The binder covers a mostly helical surface of a Streptomyces carboxymuconolactone decarboxylase family protein, where hydrophobic side chains mix with charged ones and neighbouring loops. Every structure and outcome here is a computational prediction, untested by experiment.

Target: MPIISELKRSEVTDPKTLVRFKEMFGDREPTVEPGTVNGTRGNLWTVTAHSPAAMEILEASIAIMLKGDVMSRIYKELAIVRTNWNIGSQFTFSQHIKVARDVGVTAEQADAIHCWQTSELFDPIERLVLAYADDMSAHNGRVPDERMRAMRDNFTDEQIVELTYCISLWILHSVNCRALRLEWDDRDDPIVEIPLPEGYAWTPGN

Starting minibinder: NMKKILKKIAKEMRKALYRGDYDDDAKEYFIRALKRLIRKYKKKNGGSSSKEDKNSLEDAKRYLEILENSDDFEDVYIKFFF

Each variant mutates the reference, the best design so far.

## Positions 15 and 59

Q: What does K15R+D59L do?

A: It is expected to reduce affinity. Binder Lys15 originally rests against target Asp102, and binder Asp59 forms a salt bridge with target Arg28. The variant has no reliable pose, leaving the cause open.

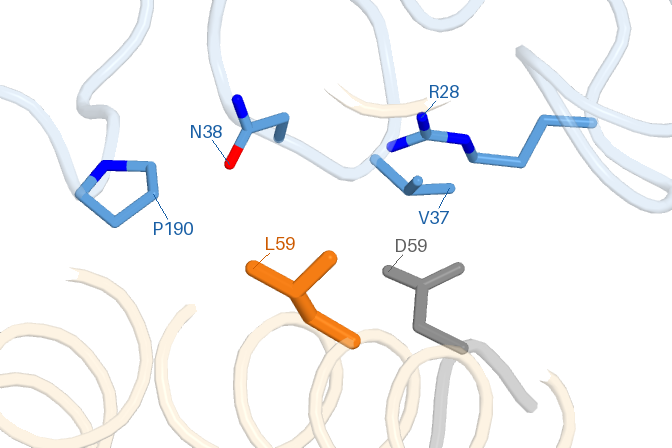
D59L near target Arg28 and Asn38, with the old side chain gray, the new one orange and target residues blue. Only one of the repeated predictions is pictured each time, with dashes for its possible hydrogen bonds; some don't hold up in repeat predictions, and the text doesn't count them.

## Positions 7 and 15

Q: How does K7H+K15H fare?

A: The modelled interaction gets weaker. In the reference, Lys7 touches target Val37 and pairs with Asp188. Mostly neutral histidines may suit the target's aspartates less than lysines do, but the pose is too uncertain to tell.

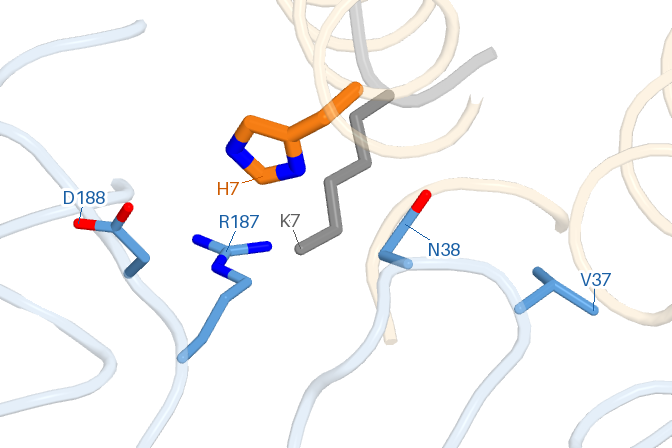
K7H beside target Val37 and Asp188.

## Position 18

Q: What follows from Y18N?

A: It is expected to enhance affinity and becomes the reference. The tyrosine lies against target Leu66, Arg73, Val99 and Val103. Asparagine instead hydrogen-bonds to target Asp102, suggesting that a compact polar group suits this spot.

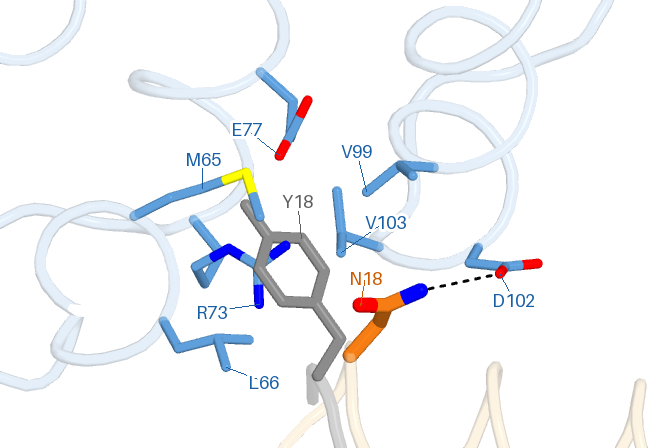
Y18N among target Leu66, Arg73, Val99 and Asp102.

## Position 19

Q: And R19Y?

A: This variant is expected to be a much weaker binder, with no dependable pose. Binder Arg19 only grazes target Asp102 and Val103, so its contacts do not explain the large loss.

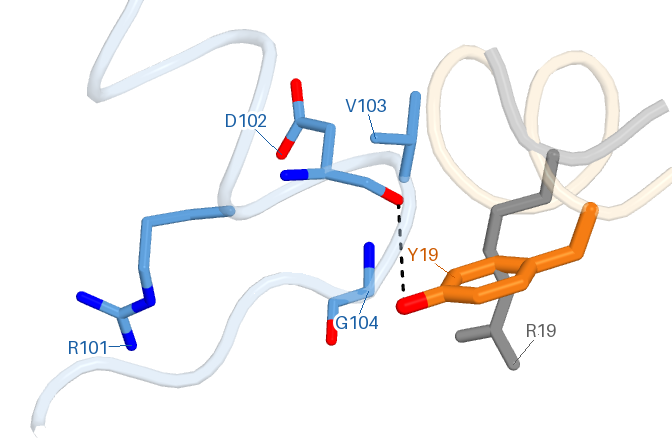
R19Y near target Asp102 and Val103.

## Position 59

Q: What happens with D59Y?

A: Predicted affinity is essentially unchanged, and the reference stays. The pose shifts, and tyrosine trades the salt bridge to target Arg28 for packing on Asn38, Gly39 and Pro190. That bridge appears replaceable.

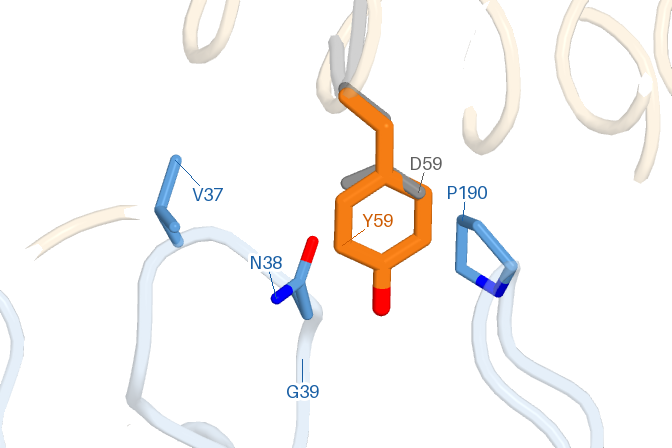
D59Y near target Asn38, Gly39 and Pro190, with the old binder overlaid on the new pose.

## Positions 73 and 79

Q: What is the effect of F73P+K79V?

A: The pair is predicted to stabilize the complex, and both carry forward. Binder Phe73 has no steady contact, and proline just brushes target Leu66. Valine leans on target Met24, where lysine touched Glu23, and binder Ile78 gains target Trp45. Better hydrophobic packing may explain the gain, though neither mutation is isolated.

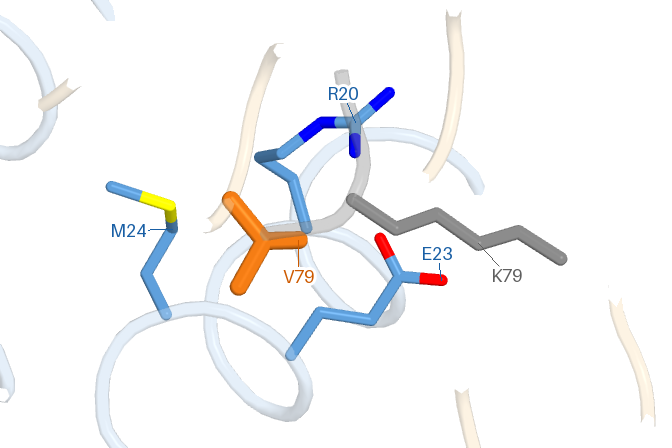
K79V near target Glu23 and Met24, with the old binder overlaid on the new pose.

## Positions 11 and 74

Q: Where does K11R+E74V lead?

A: The modelled interaction gets stronger, making this the reference. Position 11 leaves target Pro190 and skims Asp189. Valine gives up glutamate's salt bridge to target Lys67 but adds hydrophobic packing on Ile62. Binder Asp72 and Asp75 now pair with target Lys67 and Arg20, and binder Leu17 gains a backbone hydrogen bond to target Arg73. Either mutation could be responsible.

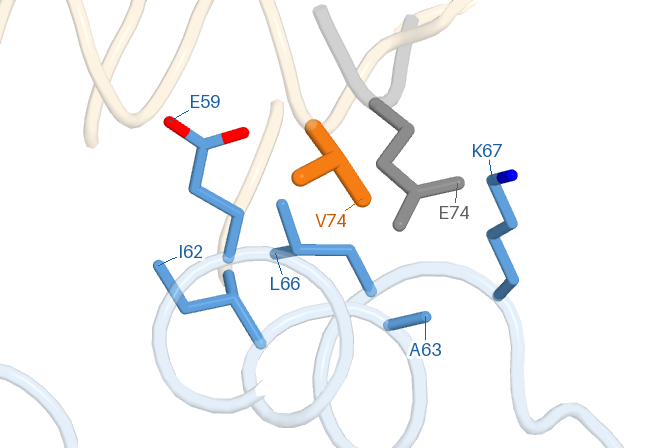
E74V against target Ile62, Ala63 and Lys67.

## Positions 6 and 51

Q: What does L6K+K51F change?

A: It is predicted to destabilize the complex. Lysine loses leucine's hydrophobic contact with target Val37, while phenylalanine cannot keep the salt bridge to target Glu33. The binder's Leu17 hydrogen bond also goes, and any of these losses could matter.

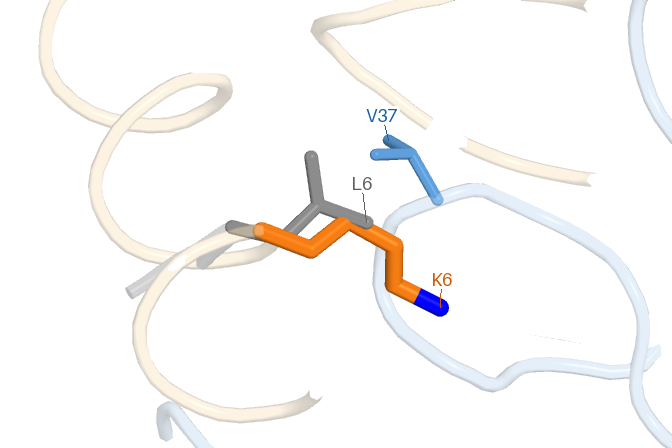
L6K beside target Val37.

## Positions 59 and 75

Q: How about D59E+D75Y?

A: Expected affinity falls. Glutamate preserves the salt bridge to target Arg28, whereas tyrosine replaces the one to target Arg20 with packing. The lost charge is a plausible cause, but the binder's Leu6 contact and Leu17 hydrogen bond disappear too.

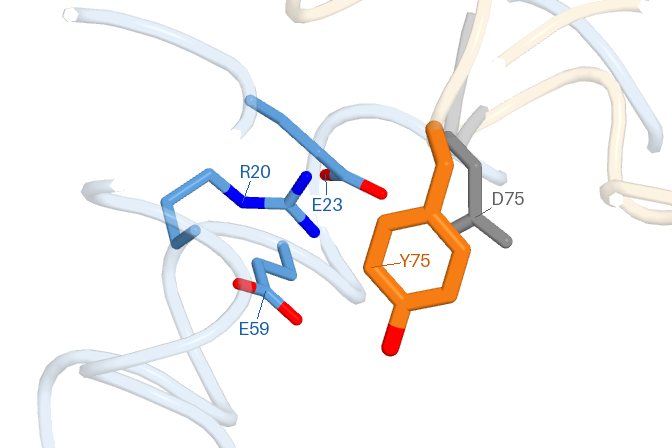
D75Y near target Arg20, Glu23 and Glu59.

## Positions 6 and 18

Q: What comes of L6S+N18F?

A: The modelled interaction gets far weaker. Serine hardly reaches target Val37, which leucine packed against. Phenylalanine adds contact with target Met65 and Leu66 but cannot make asparagine's hydrogen bond to Asp102. Both changes may contribute.

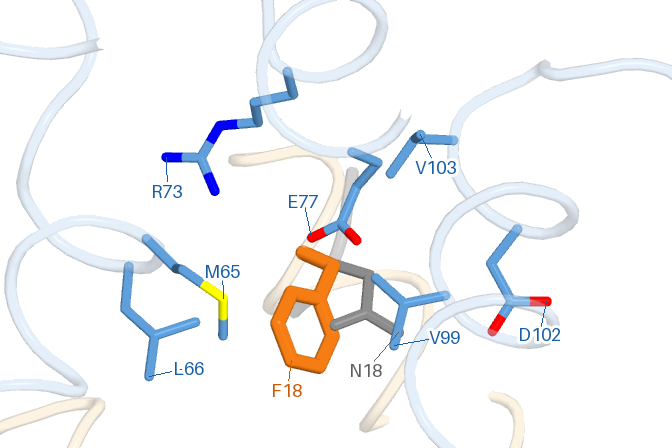
N18F among target Met65, Leu66, Val99 and Asp102.

## Position 77

Q: What does Y77M do?

A: It is expected to make a weaker binder. Methionine touches target Ile62 and Leu66 just as tyrosine does, but binder Leu17 loses its hydrogen bond. The rigid ring may hold this region in place better than a flexible chain.

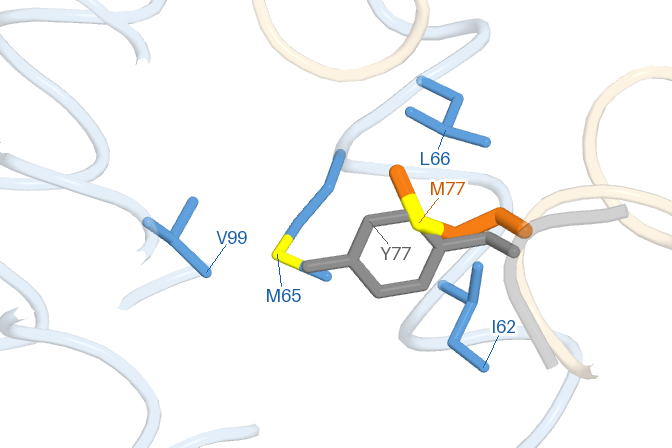
Y77M against target Ile62 and Leu66.

## Position 15

Q: How does K15D turn out?

A: It is predicted to destabilize the complex. Replacing lysine with aspartate puts a negative charge beside target Asp102, and repulsion is the likely cost. Binder Arg14 loses its salt bridge to that residue, and the Leu17 hydrogen bond breaks.

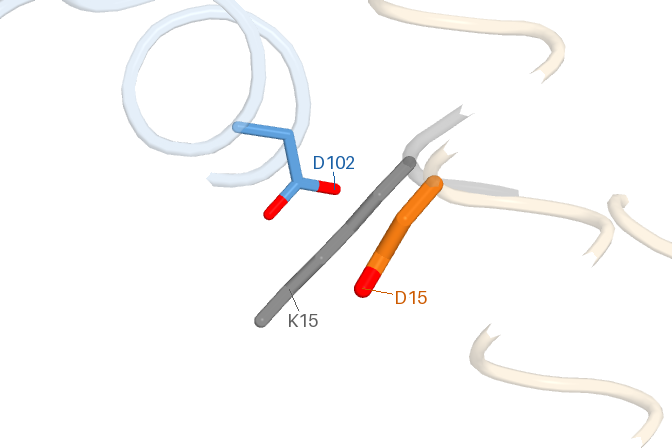
K15D next to target Asp102.

## Positions 11 and 18

Q: What results from R11A+N18Y?

A: The pair is expected to reduce affinity. Alanine loses arginine's faint contact with target Asp189. Tyrosine touches target Asp102 without asparagine's hydrogen bond, consistent with the earlier results at position 18, though alanine may share the blame.

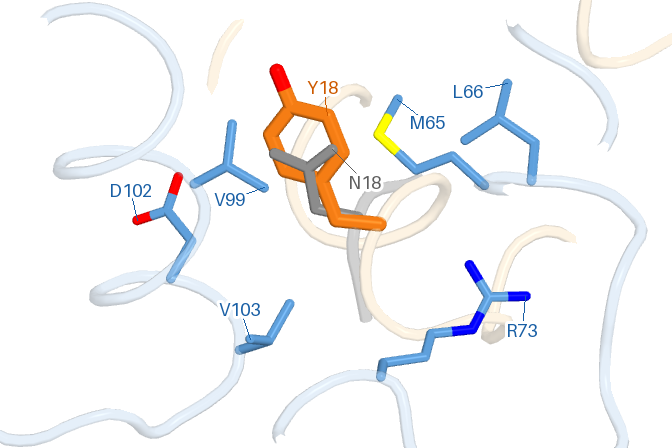
N18Y near target Arg73, Val99 and Asp102.

## Positions 17 and 78

Q: And L17M+I78F?

A: Predicted binding weakens. Methionine loses leucine's backbone hydrogen bond to target Arg73. Phenylalanine keeps isoleucine's contacts with target Trp45, Glu59 and Ile62 but not Arg20 or Met24, so the ring may fit less well. The two effects cannot be separated.

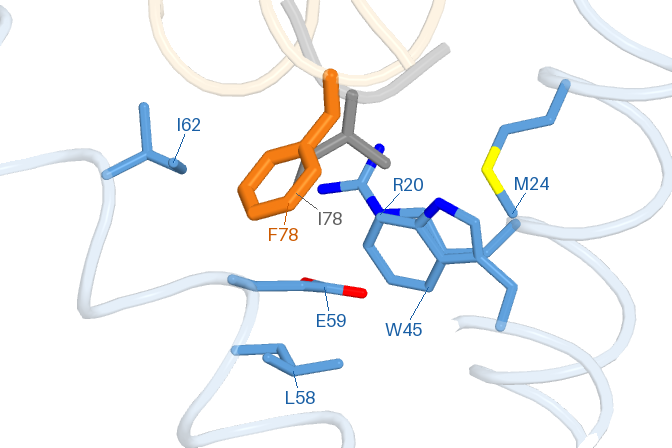
I78F among target Arg20, Met24, Trp45 and Ile62.

## Position 14

Q: What happens with R14N?

A: It is expected to enhance affinity and is kept. Asparagine scarcely touches target Asp102, but binder Arg11 takes over Arg14's salt bridge. Binder Phe81 gains packing on target Gln95 and a backbone hydrogen bond to Asn38, while binder Leu6 leaves target Val37. The benefit seems to come from these rearrangements.

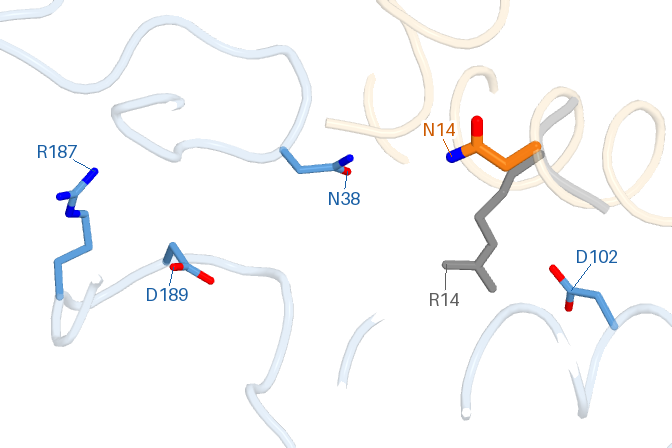
R14N near target Asn38 and Asp102.

## What this target wants

The best design carries K11R+R14N+Y18N+F73P+E74V+K79V. It is expected to be a much stronger binder than the start, and its interface is confidently modelled.

Final sequence: NMKKILKKIAREMNKALNRGDYDDDAKEYFIRALKRLIRKYKKKNGGSSSKEDKNSLEDAKRYLEILENSDDPVDVYIVFFF

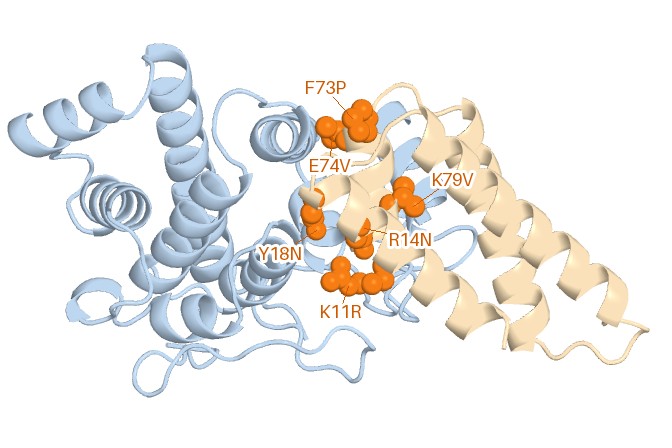
The final complex, with the target pale blue, the binder pale orange and changed side chains as orange spheres.

Around target Asp102, the predictions favor positive charges at binder positions 11 and 15 and small polar asparagines at 14 and 18. The backbones of binder Leu17 and Asn18 hydrogen-bond to target Arg73.

On the target patch spanning Trp45, Ile62 and Leu66, they favor hydrophobic packing: branched Val74 and Ile78 from the binder, with aromatic Tyr77 and Phe82. Pro73 and Val79, introduced together, lie alongside. Binder Asp72 and Asp75 complement target Lys67 and Arg20, while the salt bridge from binder Asp59 looks optional.

The predictions argue against an acid at binder position 15, tyrosine at 19, methionine at 77 and aromatic rings at 18. More tentatively, since these come only from paired mutations, they disfavor polar residues at 6 and rings at 75 or 78.